Target, a DUF2795 domain-containing protein from Intrasporangiaceae (possibly one domain of it): MTDEEVRRMTMVHPAPGTTGDRADGSLAADLADLRLVLADQSFPARQDDLIAACLGRGTPSRLCCRLAKLSREAVYDDLGQVLADVEAAALATG

Starting binder, a nanobody numbered sequentially along its chain: DVQLQASGGGSVQAGGSLRLSCVASQNISSFLSMGWYRQVPGSQRERVALIYDDSIDYAGSVEGRFTISRDNAKNSIYLQMNNLKPEDSAVYYCRALDEEIYWGQGTQVTVSS

In silico complex, binder last:
Amino acid sequence: MTDEEVRRMTMVHPAPGTTGDRADGSLAADLADLRLVLADQSFPARQDDLIAACLGRGTPSRLCCRLAKLSREAVYDDLGQVLADVEAAALATG
Amino acid sequence: DVQLQASGGGSVQAGGSLRLSCVASQNISSFLSMGWYRQVPGSQRERVALIYDDSIDYAGSVEGRFTISRDNAKNSIYLQMNNLKPEDSAVYYCRALDEEIYWGQGTQVTVSS
């Protein structure tokens, strides 16, 4: 491990193309897709409800995998809370 | 080429208030989401408050004390920070999301006990 690699992994400097902030290059597209896939989802909802909705629409497994990283114990009051947690999980693992 | 200009940081005593502003170089109604993250040196960036369409999400540590808002006519979002604690000291970054993620340069908030 080099200091440069650690810096890039933990860097928050806002610059175009910062690799640390884009550890998952499909995140923005996946969030947009999840918003559409879950548009009719009833709330409150838990992880199992969200995954069932995703599977029921035959969506790419990547989207269901995003939802699978959420806490099984969390109860979401709306779609924005779901998307915020998906985003947070993806950025934290970067 | 999206630019986000954050401002409003500064030094304040514990219990005080600050209001952060972020102005975008384009129409913010086109973003899926806008919001604020913060970071202390040596730590990972953490979510503070995000707006997705009509939904708002706050980190548990700031809920009830911070309020995020959006003004589409001014291409701006704001973060009203009340009852500030030393633990809120950080660089605050504005973040916008469409098919890409865009970050502002950050504004320093320092809360002294």
């Amino acid at each position: 491990m080099t200091d440069e690699e650690v810096r890039r992994m933990t860097m928050v400097h806002p610059a175009p193309g910062t690799t640390g902030d884009r550890a998952d290059g499909s995140l923005a597209a996946d969030l947009a897709d999840l918003r559409l896939v879950l548009a009719d989802q009833s709330f409150p909802a838990r992880q199992d409800d969200l995954i069932a909705a995703c599977l029921g629409r035959g969506t790419p497994s990547r989207l269901c995998c995003r939802l699978a990283k959420l806490s099984r114990e969390a109860v979401y009051d709306d779609l924005g809370q779901v998307l915020a947690d998906v985003e947070a999980a993806a950025l934290a693992t970067g | 080429d999206v630019q986000l200009q954050a401002s409003g940081g500064g030094s304040v005593q514990a219990g005080g208030s600050l209001r952060l502003s972020c102005v975008a170089s384009q129409n913010i109604s086109s973003f899926l989401s806008m919001g604020w993250y913060r970071q202390v040196p040596g730590s990972q960036r953490e979510r503070v408050a995000l707006i997705y369409d009509d939904s708002i999400d706050y980190a548990g540590s700031v809920e009830g004390r911070f309020t995020i808002s959006r003004d589409n006519a001014k291409n701006s979002i704001y973060l009203q920070m009340n009852n500030l604690k030393p633990e809120d000291s950080a660089v605050y970054y504005c973040r916008a999301l469409d098919e890409e993620i865009y970050w502002g340069q950050g504004t320093q908030v320092t809360v002294s006990s």

The site is mostly helical. One stretch of the target supplies Leu27, Ala28, Leu31, Ala32 and Arg35. Another runs from Gly80 to Ala92, mixing small and hydrophobic residues with Gln81, Asp85 and Glu87, and Asp78 lies in a loop just before it.

Every structure and binding verdict here comes from computation, not measurement. Each step edits the template, the best design so far, and is compared with it.

Step 1. What does p.Leu32Gly + p.Asp53Leu + p.Arg95Lys + p.Leu97Ile do to the starting binder?

Prediction: The variant is predicted to bind worse and has no reliable pose. In the template, Leu32 (CDR1) and Leu97 (CDR3) both rest on target Leu31, while Asp53 (CDR2) and Arg95 (CDR3) form salt bridges with target Arg35 and Glu87. Glycine removes a hydrophobic side chain and leucine removes a charge, but no single edit can be blamed.

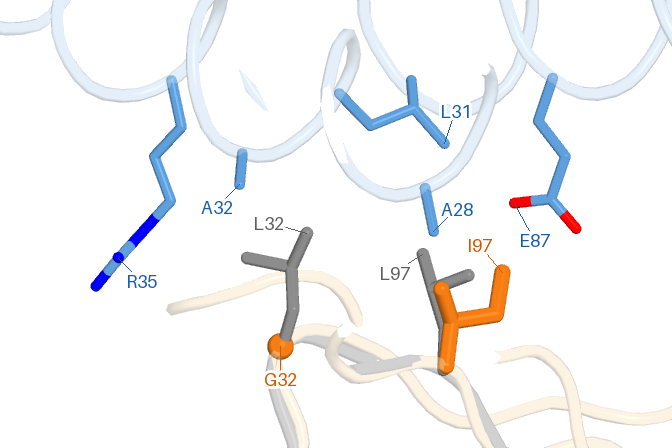
Binder p.Leu97Ile and p.Leu32Gly overlaid on the template pose near target Ala28, Leu31 and Arg35, with old side chains gray, new ones orange and target residues blue. These views use one predicted model apiece and draw its polar contacts as dashes; a bond that most other predictions lack is treated as absent in the text.

Step 2. How does p.Leu97Ile fare alone?

Prediction: It is computed to be unfavorable, and the pose is uncertain. Leu97 lies against target Ala28 and Leu31. Isoleucine is similarly hydrophobic but branches nearer the backbone, which may fit less well in this template.

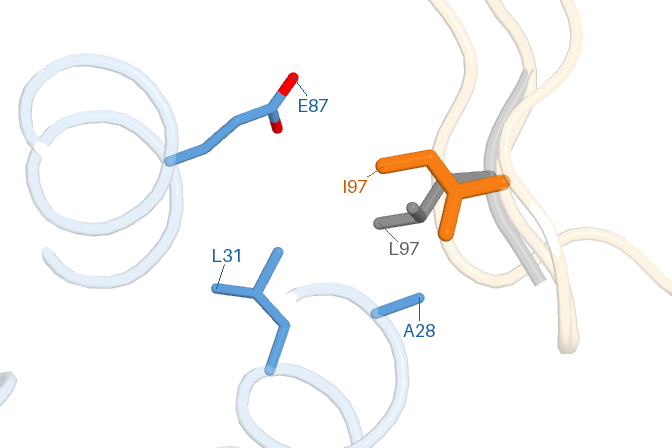
Binder p.Leu97Ile overlaid near target Ala28, Leu31 and Glu87.

Step 3. What follows from p.Asp57Ile + p.Leu97Met + p.Ile101Asn?

Prediction: Weaker binding is expected, with no trustworthy pose. Asp57 in CDR2 touches target Ala84, and Leu97 and Ile101 in CDR3 cover target Ala28, Leu31 and Leu27. Polar asparagine seems a poor partner for Leu27, though it is not tested separately.

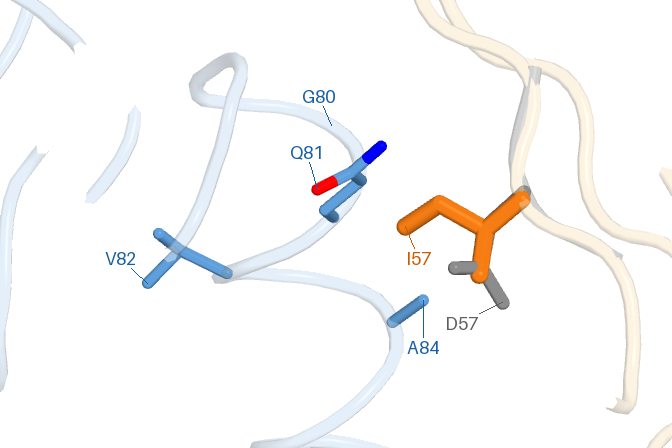
Binder p.Asp57Ile overlaid near target Gly80, Gln81 and Ala84.

Step 4. What about p.Asp53Ser + p.Ser55Thr + p.Arg95Lys + p.Glu99Ile?

Prediction: The set is computed to be unfavorable and cannot be placed with confidence. Serine lacks the charge that pairs Asp53 with target Arg35. The other edits alter the binder's salt bridge to Glu87, the hydrogen bond from Ser55 (CDR2) to target Asp78, and a CDR3 residue that only grazes target Ala28. Their effects cannot be separated.

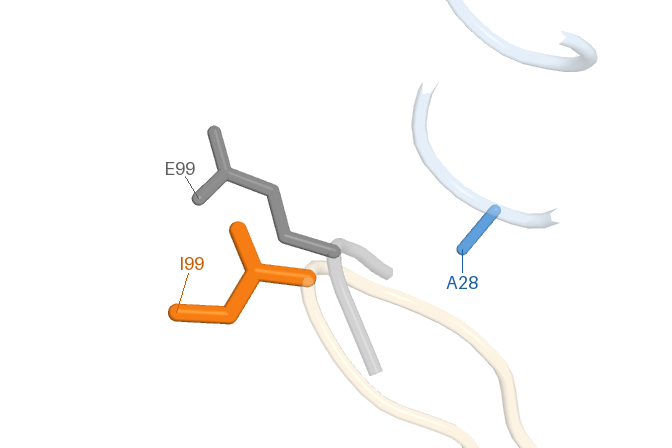
Binder p.Glu99Ile overlaid near target Ala28.

Step 5. How does the binder respond to p.Tyr52Phe + p.Leu97Phe?

Prediction: It is predicted to bind worse, without a dependable pose. Tyr52 in CDR2 lies across target Gly80, Leu83 and Ala84 and hydrogen-bonds to Glu87. Phenylalanine keeps the ring but lacks the hydroxyl, and at position 97 it may crowd target Ala28 and Leu31.

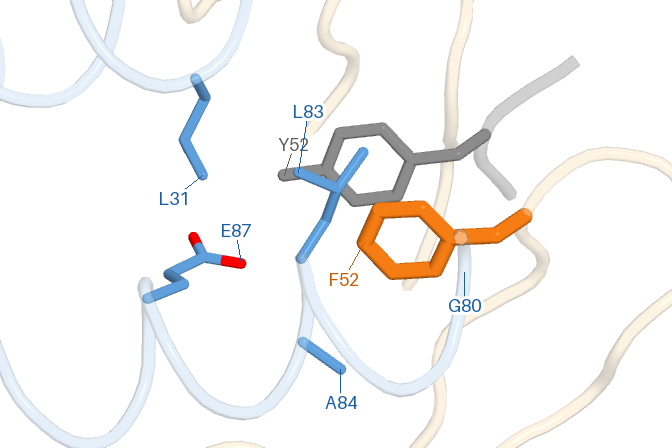
Binder p.Tyr52Phe with target Gly80, Leu83, Ala84 and Glu87.

Step 6. What is the effect of p.Asp98Leu?

Prediction: This edit is computed to be strongly favorable and enters the template. Both aspartate and leucine at this CDR3 position merely brush target Ala28. The pose shifts, and framework Arg47 gains packing against target Asp85, but the contacts at position 98 do not explain so large a gain.

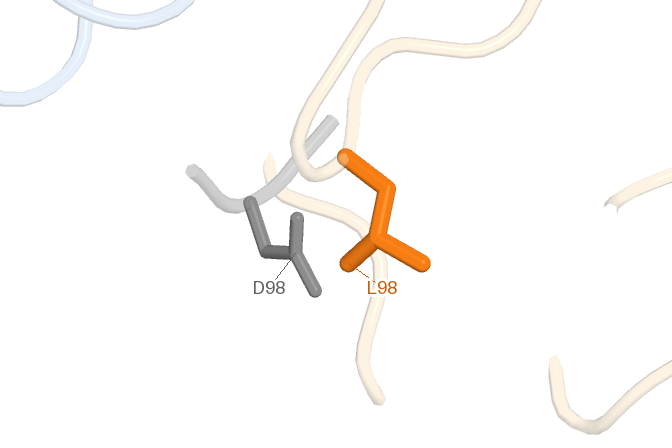
Binder p.Asp98Leu, with no target residue close enough to draw.

Step 7. What happens with p.Arg95Phe?

Prediction: Much weaker binding is expected, and no credible pose emerges. Arg95 forms a salt bridge with target Glu87, which an uncharged ring cannot do. Since the edit stands alone, it suggests that this charge pair matters.

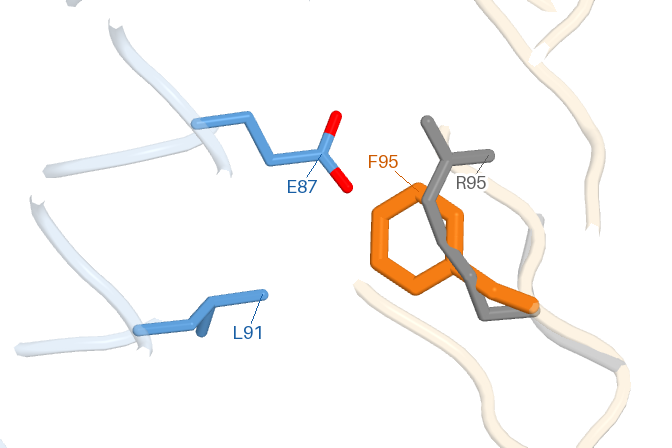
Binder p.Arg95Phe overlaid near target Glu87 and Leu91.

Step 8. And with p.Arg95Lys + p.Glu100Val?

Prediction: The pair is computed to be unfavorable. Lys95 keeps the salt bridge to target Glu87 and also packs against it, in a shifted pose. CDR3 position 100 stays peripheral, skimming target Thr18 and Ala28 before and Asp21 and Ala28 after. These contacts offer no clear cause.

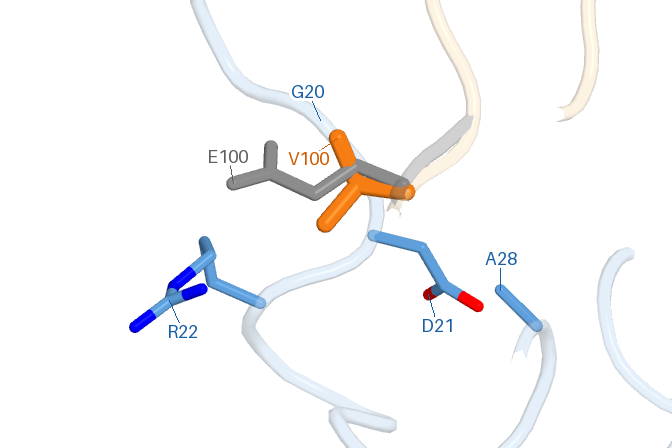
Binder p.Glu100Val near target Asp21 and Ala28, with the old binder overlaid on the new pose.

Step 9. Where does p.Asp57Gly + p.Leu97Ile + p.Ile101Ser lead?

Prediction: The variant is predicted to bind far worse, and its placement is uncertain. Glycine removes the side chain touching target Ala84, and serine replaces the hydrophobic one on target Leu27. Lost packing is a plausible cause, though the change at position 97, beside target Ala28 and Leu31, may contribute.

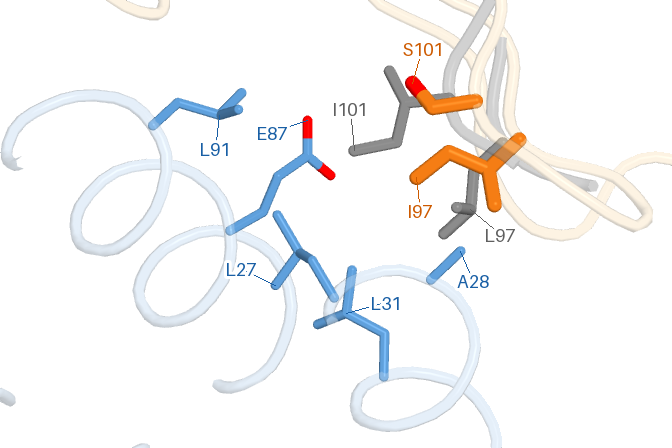
Binder p.Ile101Ser and p.Leu97Ile overlaid near target Leu27, Ala28 and Leu31.

Step 10. How does p.Leu32Tyr + p.Asp53Trp + p.Glu100Gln compare?

Prediction: It is computed to be highly unfavorable, with no reliable pose. In the template, binder Leu32 rests on target Ala32 and Arg35, and Asp53 pairs with that same arginine. Two large rings may crowd this spot while removing its acidic partner. Glu100 has little contact to lose.

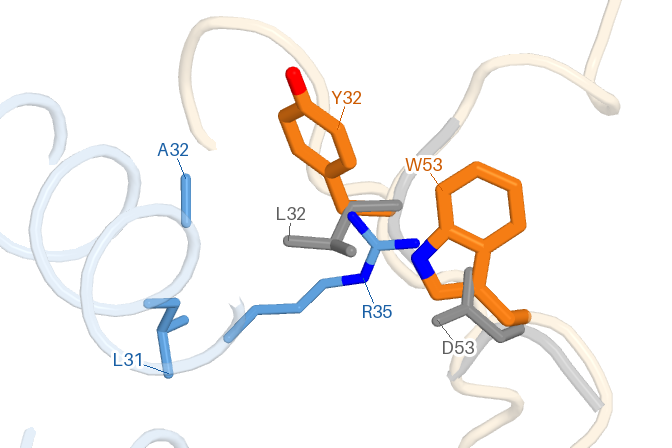
Binder p.Leu32Tyr and p.Asp53Trp overlaid near target Leu31, Ala32 and Arg35.

Step 11. What does p.Ser55His do?

Prediction: Binding is predicted to fall sharply, and the pose is in doubt. Ser55 hydrogen-bonds to target Asp78. Histidine can form such bonds too, but its rigid ring may be unable to take up a suitable position here.

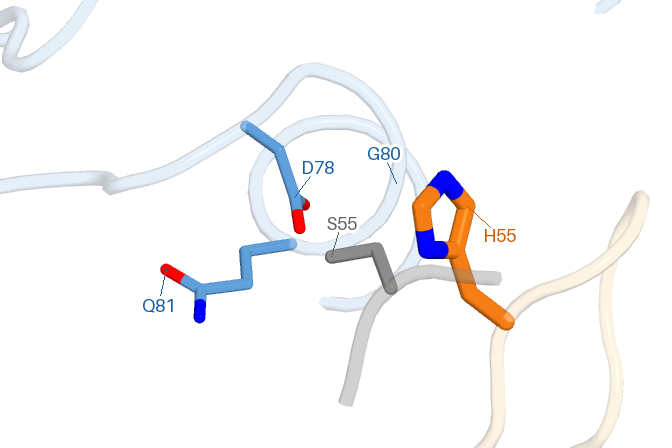
Binder p.Ser55His with target Asp78, Gly80 and Gln81.

Step 12. What about p.Tyr52Ser?

Prediction: This edit is computed to be very unfavorable, leaving no convincing pose. Serine retains a hydroxyl but is probably too short to reach target Glu87 or to cover Gly80, Leu83 and Ala84 as tyrosine does.

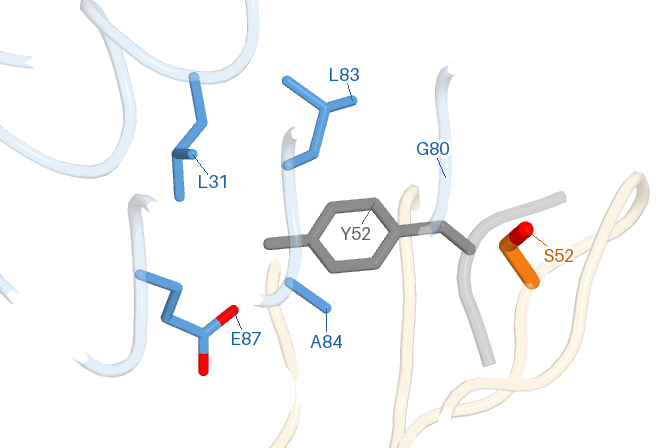
Binder p.Tyr52Ser overlaid near target Gly80, Leu83, Ala84 and Glu87.

Step 13. What comes of p.Ser55Arg + p.Leu97Ile?

Prediction: The variant is predicted to bind better and becomes the template. Arg55 trades serine's hydrogen bond for packing along target Asp78, Leu79 and Gly80, perhaps helped by its flexibility. Ile97 keeps target Ala28 but loses Leu31. Elsewhere, binder Asp53 gains packing on Arg35, while Arg47 and Tyr52 lose theirs on Asp85 and Gly80. Ile97 was unfavorable alone in step 2, but the template has since changed, so Arg55 cannot take sole credit.

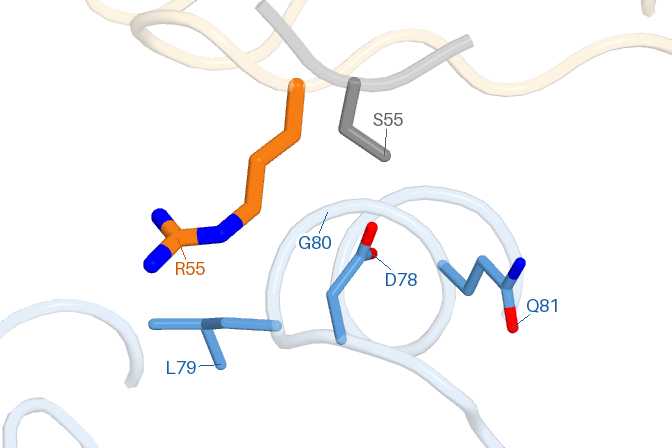
Binder p.Ser55Arg with target Asp78, Leu79, Gly80 and Gln81.

Step 14. How does p.Arg55Ser + p.Asp57Ser + p.Leu98Asp fare?

Prediction: The combination is computed to be favorable, and all three edits are carried forward. The restored Ser55 hydrogen-bonds to target Asp78 and to both the side chain and backbone of Gln81. Ser57 only grazes target Gln81 and Ala84, but it removes a negative charge near an acidic surface, which may help. Binder Arg47, Leu50 and Tyr52 gain packing on Ala88, Glu87 and Gly80 respectively, while Arg47 lets go of Ala84 and Leu32 of target Ala32. Position 98 stays marginal, so leucine there is evidently not essential.

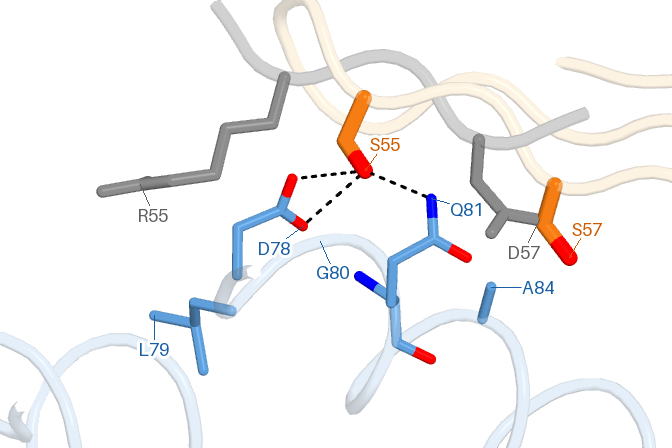
Binder p.Arg55Ser and p.Asp57Ser with target Asp78, Gly80, Gln81 and Ala84.

Step 15. What results from p.Leu50Gln + p.Tyr52Arg + p.Ser55Asn?

Prediction: Far weaker binding is expected, with no dependable pose. These CDR2 edits together replace leucine's packing on target Ala84 and Glu87, the tyrosine ring over Gly80, Leu83 and Ala84, and serine's fit to Asp78 and Gln81. Arginine could in principle pair with Glu87, but the lost hydrophobic surface may matter more.

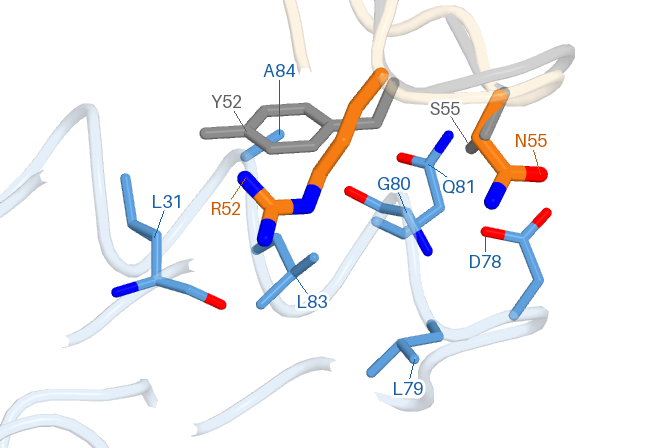
Binder p.Tyr52Arg and p.Ser55Asn overlaid near target Asp78, Gln81, Leu83 and Ala84.

Step 16. What does p.Ile56Leu + p.Ser57Asn + p.Asp98His + p.Ile101Val do?

Prediction: The variant is predicted to bind better, and all four edits are kept. Asn57 hydrogen-bonds to target Gln81 and packs against Gln81 and Ala84, which serine hardly reached. Leu56 in CDR2 preserves a backbone hydrogen bond to Gln81, Val101 retains the contacts with target Leu27 and Leu91, and His98 stays peripheral. Binder Arg47 regains its bond to the Ala84 backbone, and Ile97 reaches target Leu31. Asn57 is a plausible contributor, though no variant isolates it.

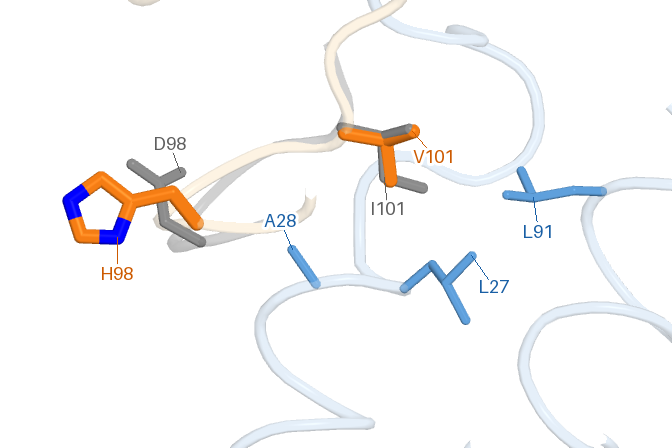
Binder p.Ile101Val and p.Asp98His near target Leu27, Ala28 and Leu91, with the old binder overlaid on the new pose.

The best design overall comes from step 16. It has a confidently modelled interface and is predicted to bind far better than the start, from which it differs by p.Ile56Leu + p.Asp57Asn + p.Leu97Ile + p.Asp98His + p.Ile101Val.

Final sequence: DVQLQASGGGSVQAGGSLRLSCVASQNISSFLSMGWYRQVPGSQRERVALIYDDSLNYAGSVEGRFTISRDNAKNSIYLQMNNLKPEDSAVYYCRAIHEEVYWGQGTQVTVSS

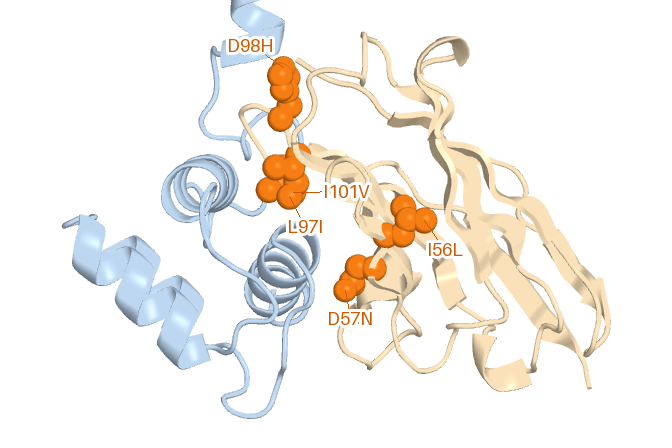
The whole final complex, with the target pale blue, the binder pale orange and side chains that differ from the start as orange spheres.

What does this target want from a binder? The predictions favor surrounding target Glu87 with polar partners: Arg95 for a salt bridge, and Tyr52 and framework Tyr37 for hydrogen bonds. Single edits support keeping Arg95 and Tyr52, whose ring also covers target Gly80, Leu83 and Ala84. The best model pairs binder Asp53 with target Arg35, and binder Arg47 with target Asp85.

Target Asp78 and Gln81 appear to suit neutral hydrogen-bonding side chains, Ser55 and Asn57, although arginine is also accommodated at 55. Target Leu27, Ala28, Leu31 and Leu91 are met by aliphatic residues at binder positions 32, 97 and 101, and Ala84 by Leu50. Position 98 accepts varied chemistry, with effects that seem to depend on context.

The predictions argue against phenylalanine at 95, serine at 52 and histidine at 55. On weaker evidence from combined edits, they also discourage losing the acid at 53, placing large rings near target Arg35, and putting polar residues at 50 or 101.